The target is paired amphipathic helix protein SIN3 from Ceratobasidium sp. AG-Ba, possibly a single domain of it.

Target sequence: MVAYTSDPAQMSILGVNDALNYLELIRSTYSDQPQKYNEFLAVMRDFKQHSASAVQSAARVADLFSDKPELVEGFNAFLPPGYRIQIGQEGNMVVITPNSV

Starting nanobody, numbered sequentially along the chain: QVQLVESGGGSVQAGGSLRLSCAASGTTSSILTMGWFRQAPGKEREGVAALITYIGSTYYADSVKGRFTVSLDNAKNTVYLQMNSLKPEDTALYYCAARSRSGRGFLRPDDYDYWGQGTQVTVSA

Co-folded model of the target and the binder:
């Protein structure tokens, strides 16, 4: 199931299948640069193990996927409440935390 | 190959509303992002709104935030632009666009691969 459907209630929480689809989108998007996918897996490992904060992980993803804003938006679905990577009209990226807005 | 057909344009008085439709056909499963653009006479084409199909995130030009809403009906492969509180400066030829690969921004015309023919919106004072 994709993160988005015609039923808004189904869009409120991402499931395991949505996470796997996102990972496949990353891998296929960077099929000519597989190190990008491997680096993303490292970011997720560090975040899951509490070796990196949500802010550190968001900053890392914004840099890693700086040329692929649709992938950055996909990552926002995994961030805790109050955190997101904001993408401006010019493609600039800013990490938003509960204290900054 | 993706084909896009806009409809719903027309003339309306300032303060009125219109809903534009963009029907997509062809290899629509490959579409990553749909966008709405507009071009007024003598001006460059500018981004209005965009929607990322797989997650539903939306982006708007500052000039239309709060007045325009982009949405997607997956069953009909149709994206909509609901335009409320229309102003004379919204008068333009409105284009639907789509891309199958990520670009650098959501409202940059140069990042889009597929374009419709455009539908005219005219807002009188």
């Amino acid at each position: 199931m994709v993160a988005y459907t015609s039923d808004p209630a189904q869009m409120s929480i991402l499931g395991v299948n949505d996470a796997l689809n996102y990972l496949e989108l990353i891998r296929s998007t960077y099929s000519d640069q597989p190190q990008k996918y491997n680096e993303f897996l490292a970011v997720m490992r560090d975040f899951k193990q509490h070796s990196a904060s949500a802010v550190q992980s968001a900053a890392r993803v914004a840099d890693l996927f700086s040329d692929k804003p649709e992938l950055v938006e996909g990552f926002n679905a995994f961030l805790p409440p109050g955190y997101r990577i904001q993408i401006g009209q010019e493609g600039n990226m800013v990490v938003i935390t509960p204290n900054s807005v | 190959q993706v084909q896009l057909v806009e409809s719903g344009g027309g003339s309306v008085q300032a303060g009125g509303s219109l809903r534009l439709s963009c029907a997509a056909s062809g290899t629509t499963s490959s579409i990553l992002t749909m966008g709405w653009f507009r071009q007024a006479p003598g001006k460059e084409r500018e981004g209005v709104a965009a929607l990322i199909t797989y997650i539903g995130s939306t982006y708007y030009a500052d000039s239309v935030k709060g007045r325009f809403t982009v949405s997607l009906d997956n069953a009909k492969n149709t994206v909509y632009l609901q335009m409320n509180s229309l102003k004379p400066e919204d008068t333009a030829l409105y284009y639907c666009a789509a891309r199958s690969r990520s670009g650098r921004g959501f409202l940059r015309p140069d990042d889009y691969d597929y374009w419709g023919q455009g539908t005219q919106v005219t807002v009188s004072a």

All structures and binding effects described here are predicted by computation, not measured in a laboratory.

## Variant 1: Y54H/G56S/Y59L

The starting nanobody is the current lead. In its CDR2, Y54 rests against target Y22, L25 and G74 and hydrogen-bonds to the backbone of E70 and G74. Binder G56 grazes target Y4, while binder Y59 hydrogen-bonds to target E73 and lies against E73 and I87. Is Y54H/G56S/Y59L a stronger binder than the current lead?

Prediction: No, far weaker. No reliable binding arrangement emerges. Replacing two well-connected tyrosines probably costs both surface contact and hydrogen bonds, but the three effects cannot be separated here.

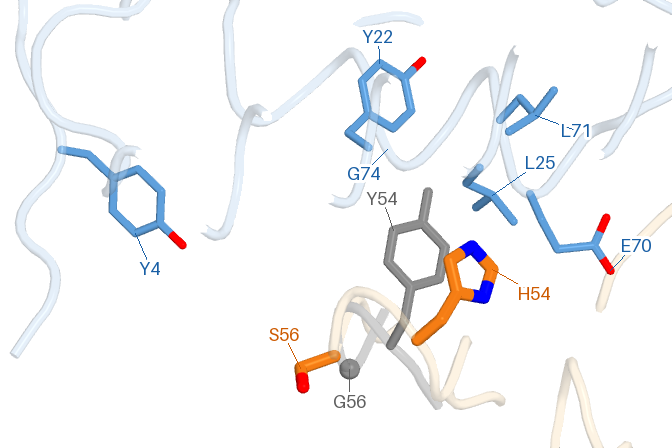
Y54H and G56S near target Y4, Y22, L25, E70 and G74, with old side chains gray, new ones orange and target residues blue. Only one of the repeated predictions is pictured each time, with dashes for its possible hydrogen bonds; only those that persist from model to model count as bonds in the text.

## Variant 2: I55F

Binder I55, in CDR2, sits against target G74. Is the binder improved by I55F?

Prediction: It appears not; binding worsens. The variant cannot be placed on the target with confidence. A rigid aromatic ring may be too bulky this close to the target helix.

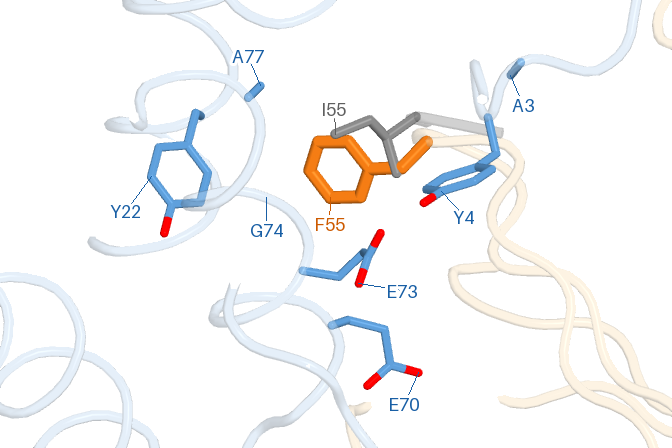
I55F with target Y4, Y22, E70, E73 and G74.

## Variant 3: Y54W/Y59Q/S102T

Binder Y54 lies against target Y22, L25 and G74, and binder Y59 against target E73 and I87. In CDR3, S102 touches target K68 and hydrogen-bonds to E70. With Y54W/Y59Q/S102T, does the binder become less sticky toward the target?

Prediction: Yes, much less sticky. The modelled complex is uncertain. Enlarging one ring, removing another and adding a methyl group to the serine could each disturb the fit.

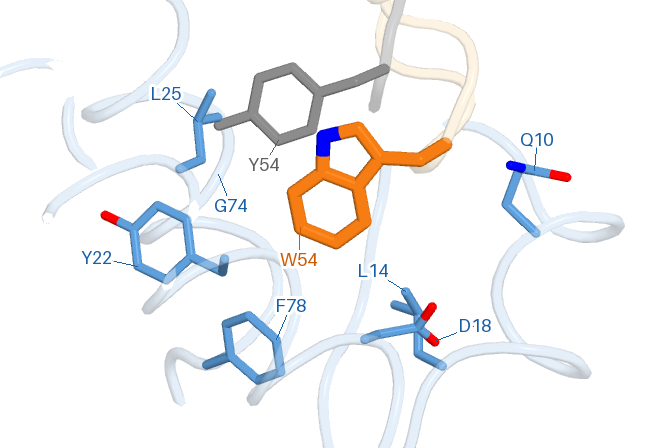
Y54W with target L14, D18, Y22, L25, G74 and F78.

## Variant 4: F106R

In CDR3, F106 nestles against target P69, E70 and I87. Does F106R reduce how well the binder holds onto the target?

Prediction: Yes, the hold is greatly reduced, and no dependable pose remains. Although target E70 is acidic, the neighboring proline and isoleucine offer a nonpolar surface that probably suits a phenyl ring better than a flexible, charged arginine.

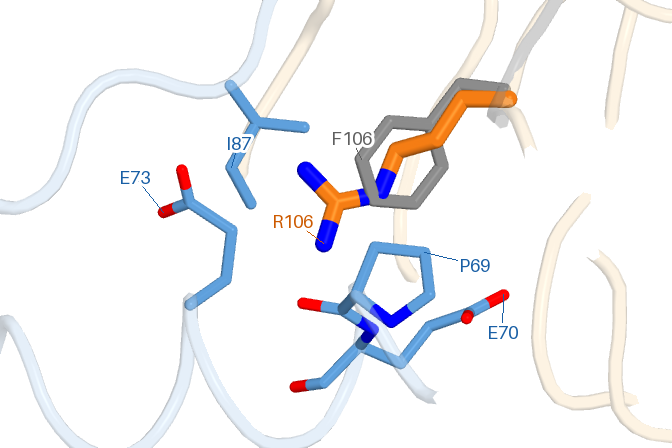
F106R, overlaid on the lead's pose, with target P69, E70, E73 and I87.

## Variant 5: G103F

Binder G103, in CDR3, skims the target stretch from D67 to E70. Is the G103F variant a stronger binder than the current lead?

Prediction: No, weaker. Its position on the target becomes unclear. There may be little room for a side chain here, or the loop may need a backbone bend that glycine adopts easily.

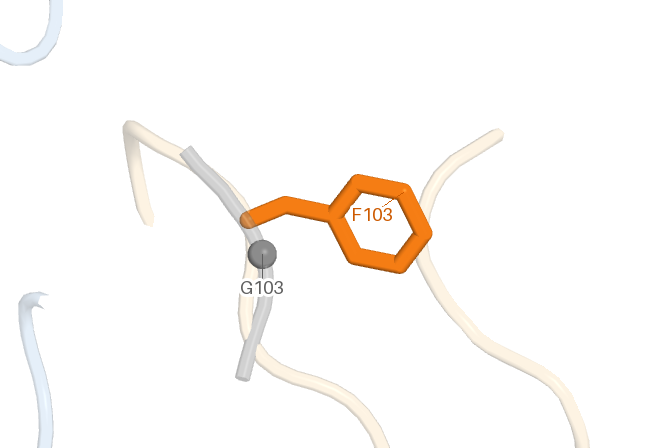
G103F, with no target residue close enough to be drawn.

## Variant 6: R101L

Binder R101, in CDR3, makes no consistent contact with the target. Is the binder improved by R101L?

Prediction: It appears not; binding worsens. The leucine does reach target L25, T29, E70 and L71, but binder Y59 loses its contact with target I87. The new contacts may come at the expense of the fit elsewhere, or the lost positive charge may matter near an acidic surface.

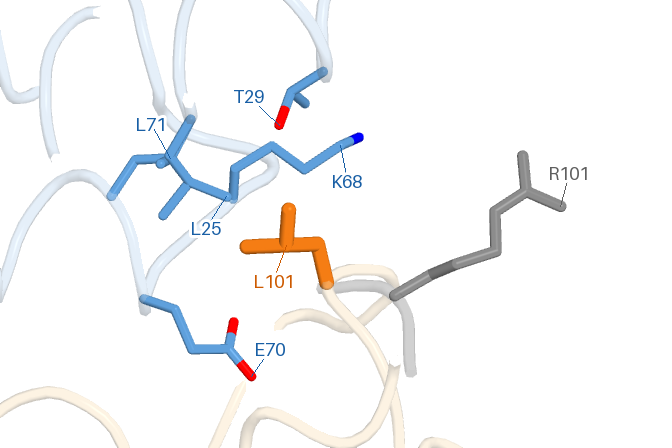
R101L with target L25, T29, K68, E70 and L71.

## Variant 7: T53R

Binder T53, in CDR2, only brushes target Y4. With T53R, does the binder become less sticky toward the target?

Prediction: Yes, less sticky. The arginine finds no lasting partner on the target. So small a change in contacts does not explain the decline, though threonine may help shape the loop that presents binder Y54.

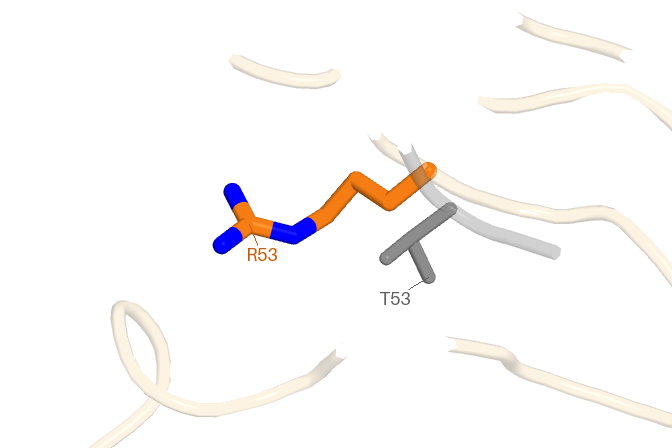
T53R, with no target residue near enough to appear.

## Variant 8: I52N/G103K/L107T

In CDR2, I52 leans on target E70 and E73. In CDR3, G103 skims target D67 through E70, and L107 rests against target Q89. Does I52N/G103K/L107T loosen the binder's hold on the target?

Prediction: Yes, the hold is much looser, with no trustworthy pose. Two nonpolar side chains turn polar and a glycine gains a long side chain, so the loss cannot be assigned to any one mutation.

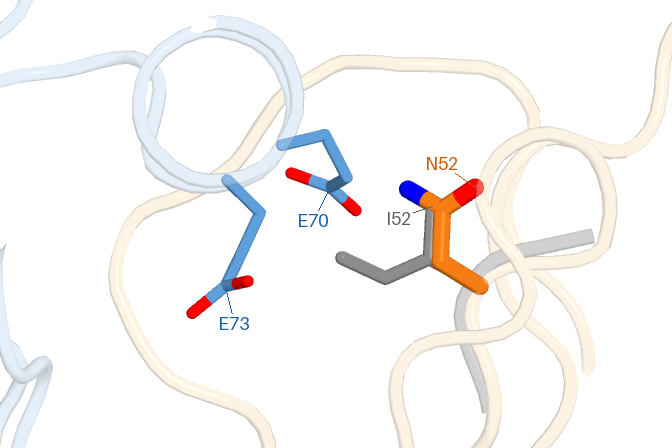
I52N, superimposed on the lead's pose, with target E70 and E73.

## Variant 9: I52T

This variant changes only binder I52, which lies against target E70 and E73. Is I52T a stronger binder than the current lead?

Prediction: No, far weaker. No convincing complex forms in the model. Threonine keeps isoleucine's branching but is shorter and more polar. Glutamates have nonpolar stems beneath their charged tips, and isoleucine probably covers these better than threonine or asparagine can.

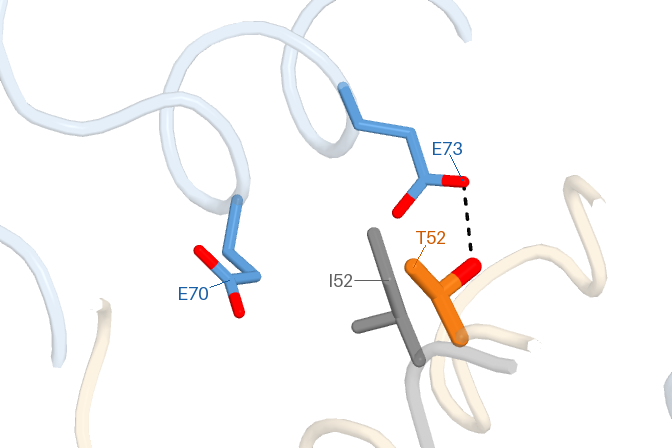
I52T with target E70 and E73.

## Variant 10: Y54W

Binder Y54 fits against target Y22, L25 and G74 while hydrogen-bonding to the backbone of E70 and G74. Is the binder improved by Y54W alone?

Prediction: It appears not; binding worsens. The binding geometry is left unresolved. Tryptophan is still aromatic, but it is wider and lacks tyrosine's hydroxyl, so it probably cannot reproduce the same fit and hydrogen bonds.

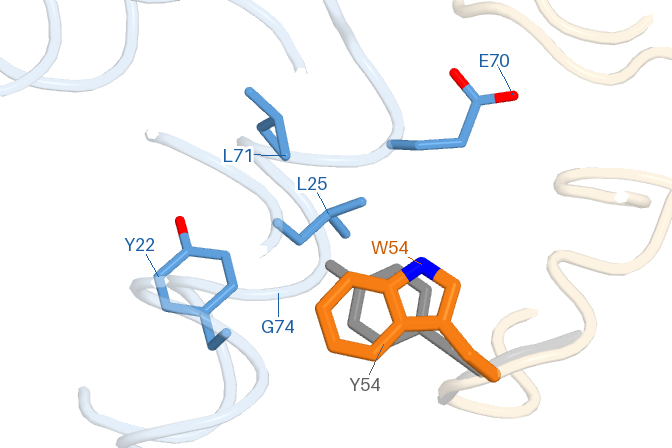
Y54W, laid over the lead's pose, with target Y22, L25, E70, L71 and G74.

## Variant 11: Y54H

Here histidine alone replaces binder Y54, the ring lying among target Y22, L25 and G74. With Y54H, does the binder become less sticky toward the target?

Prediction: Yes, far less sticky, and no pose is well supported. Histidine is smaller and more polar, and may fall short of the target backbone. With both a larger and a smaller ring faring worse, the site seems to favor tyrosine's particular shape and hydroxyl.

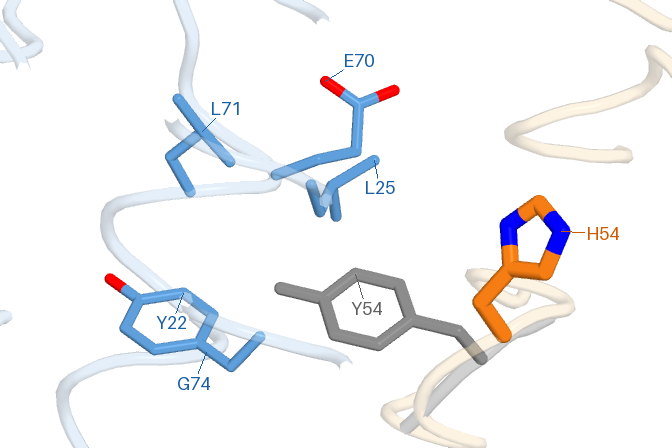
Y54H with target Y22, L25, E70, L71 and G74.

## Variant 12: T33K

In CDR1, T33 hydrogen-bonds to target E70. Does T33K reduce how well the binder holds onto the target?

Prediction: No, the hold becomes firmer, and this variant becomes the current lead. The lysine only grazes target E70, but the binder shifts. Binder Y54 gains a hydrogen bond to the backbone of target L71. Binder Y59 leaves target E73, hydrogen-bonds to the backbone of I87 and meets Q89. Binder R99, in CDR3, loses its salt bridge with target E70. The gain probably comes from this reseating, since the lysine forms no salt bridge of its own.

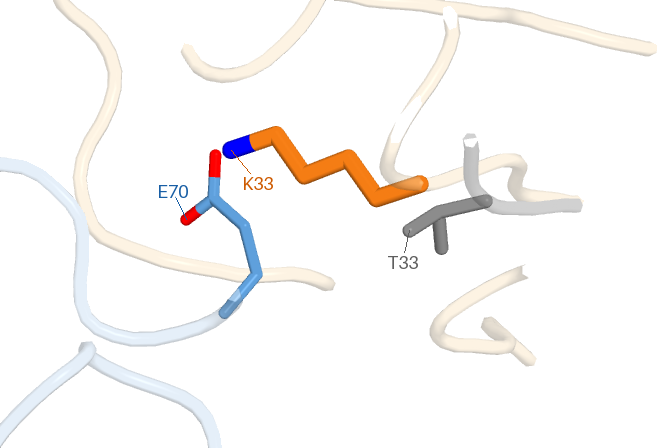
T33K with target E70.

## Variant 13: R108N

In the current lead, which now carries T33K, CDR3 residue R108 has no persistent target contact. Is the R108N variant a stronger binder?

Prediction: No, far weaker. The variant has no reliable placement. Direct contacts do not account for this, but arginine may support the CDR3 loop or provide attraction toward nearby target E90.

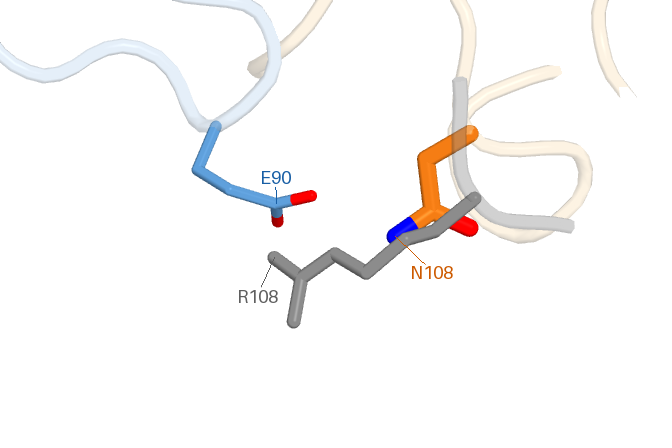
R108N with target E90.

## Variant 14: S57T

Binder S57, in CDR2, touches target E73 and hydrogen-bonds to it. Is the binder improved by S57T?

Prediction: It appears so, and S57T joins T33K in the current lead. Threonine keeps both the contact and the hydrogen bond with target E73. The contacts therefore do not explain the gain, though the added methyl group may steady the hydroxyl in a useful orientation.

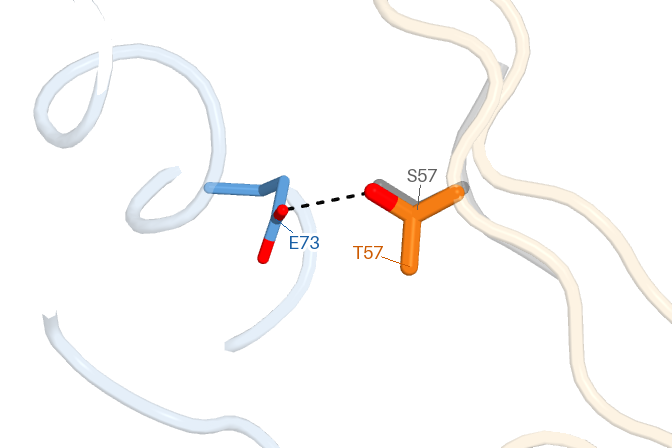
S57T with target E73.

## Variant 15: Y54M/G105F/L107M

Binder Y54 now contacts target Y22, L25, E70, L71 and G74, hydrogen-bonding to the backbone of the last three. In CDR3, G105 lightly touches target Q89, E90 and G91, and L107 lies against Q89. With Y54M/G105F/L107M, does the binder become less sticky toward the target?

Prediction: Yes, much less sticky, with no credible pose. Methionine cannot replace the hydrogen bonds of tyrosine's hydroxyl, consistent with the earlier losses at position 54, but either CDR3 mutation could also contribute.

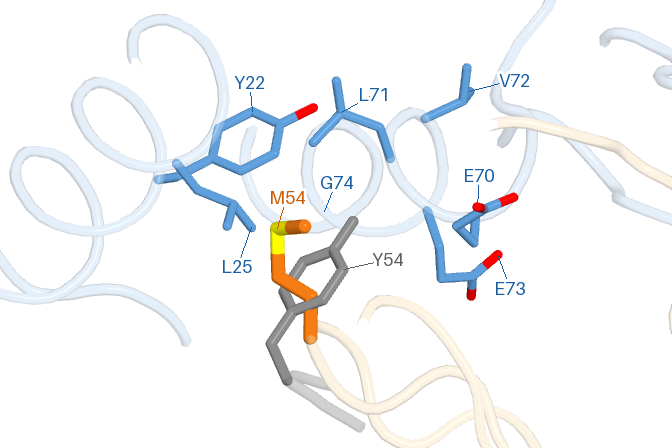
Y54M, overlaid on the lead's pose, with target Y22, L25, E70, L71, E73 and G74.

## Variant 16: I55S

In the current lead, binder I55 rests against target E73. Does I55S weaken the binder's hold on the target?

Prediction: No, the hold is essentially unaffected, and the lead stays as it is. Serine still touches target E73, and binder Y54 gains a hydrogen bond to that residue's backbone. Position 55 seems to tolerate a small side chain, whereas bulky phenylalanine fared worse in the starting design.

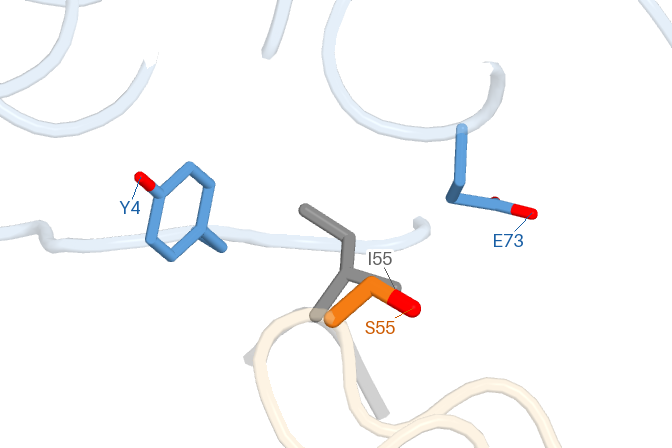
I55S with target Y4 and E73.

## Variant 17: L107Q

Binder L107, in CDR3, lies against target Q89. Is the L107Q variant a stronger binder than the current lead?

Prediction: No, far weaker. How it would sit on the target is uncertain. Two glutamines could in principle hydrogen-bond, but leucine's branched, nonpolar shape probably does more, whether against Q89 or within the binder's own loop.

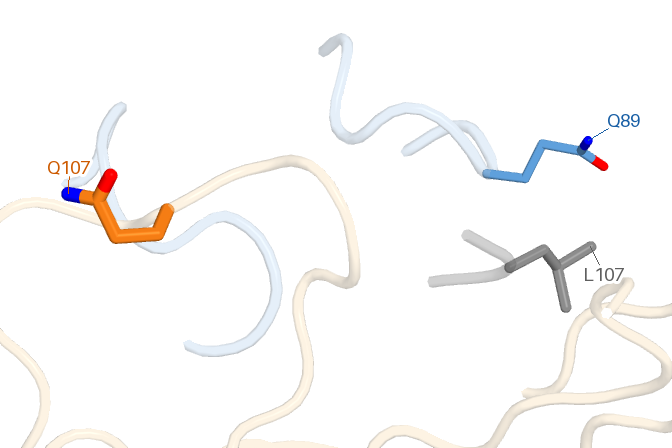
L107Q, superimposed on the lead's pose, with target Q89.

## Variant 18: K33L/I55S/D111S

In the current lead, K33 rests against target E70 and I55 against target E73, while D111 in CDR3 has no regular target contact. Is the binder improved by K33L/I55S/D111S?

Prediction: It appears so, and all three mutations are carried forward. Binder L33 and S55 only brush target E70 and E73, respectively, and S111 makes no steady contact. The pose shifts again: binder R99 regains its salt bridge with target E70, the backbone of binder R101 hydrogen-bonds to target K68, and binder S102 hydrogen-bonds to target D67. Binder I52 loses contact with target E73, and binder R104 with target P69. Better seating of CDR3 plausibly explains the gain, but no single mutation can take the credit.

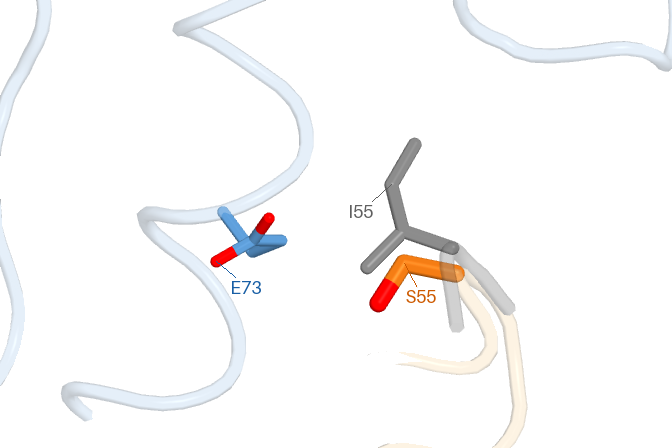
I55S with target E73.

## What the target wants

The best design overall carries T33L/I55S/S57T/D111S. It has a confidently modelled interface and is predicted to bind far better than the starting nanobody.

Final sequence: QVQLVESGGGSVQAGGSLRLSCAASGTTSSILLMGWFRQAPGKEREGVAALITYSGTTYYADSVKGRFTVSLDNAKNTVYLQMNSLKPEDTALYYCAARSRSGRGFLRPDSYDYWGQGTQVTVSA

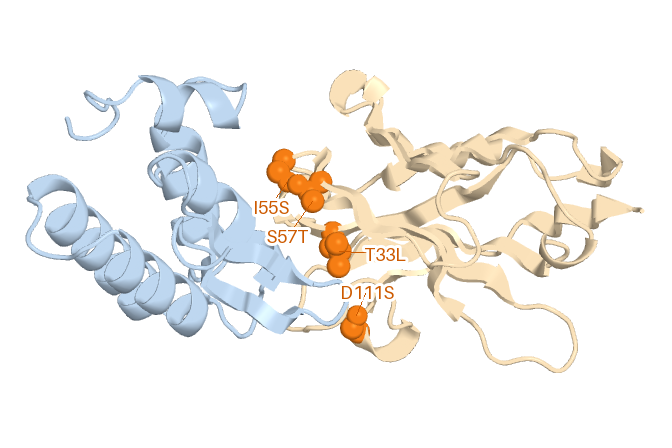
The whole final complex, with the target pale blue, the binder pale orange and side chains that differ from the start as orange spheres.

In CDR2, the predictions favor tyrosine at 54, seated among target Y22, L25 and L71 and hydrogen-bonded to the helix backbone at E70, L71 and G74. They also favor nonpolar isoleucine at 52 against target E70, and threonine at 57 bonded to target E73. Binder Y59 lies along target I87 to Q89, though it is never mutated alone. In CDR1, L32 contacts target L25, E70 and L71.

In CDR3, the predictions favor aromatic F106 over target P69 and I87, nonpolar L107, and glycine at 103. Binder residues 100 to 103 hydrogen-bond to target D67 and K68, largely through their backbone. Binder R99 and R108 form salt bridges with target E70 and E90, respectively, in the final model, which may explain why R108 matters despite its earlier lack of contact.

The predictions argue against replacing binder Y54, making 52 or 107 polar, putting a charge at 106 or a long arginine at 53, adding bulk at 55 or 103, and giving up the arginines at 101 and 108. The room for improvement seems to lie in modest changes around the main contacts, as at 33 and 57, that let the same anchoring residues sit better.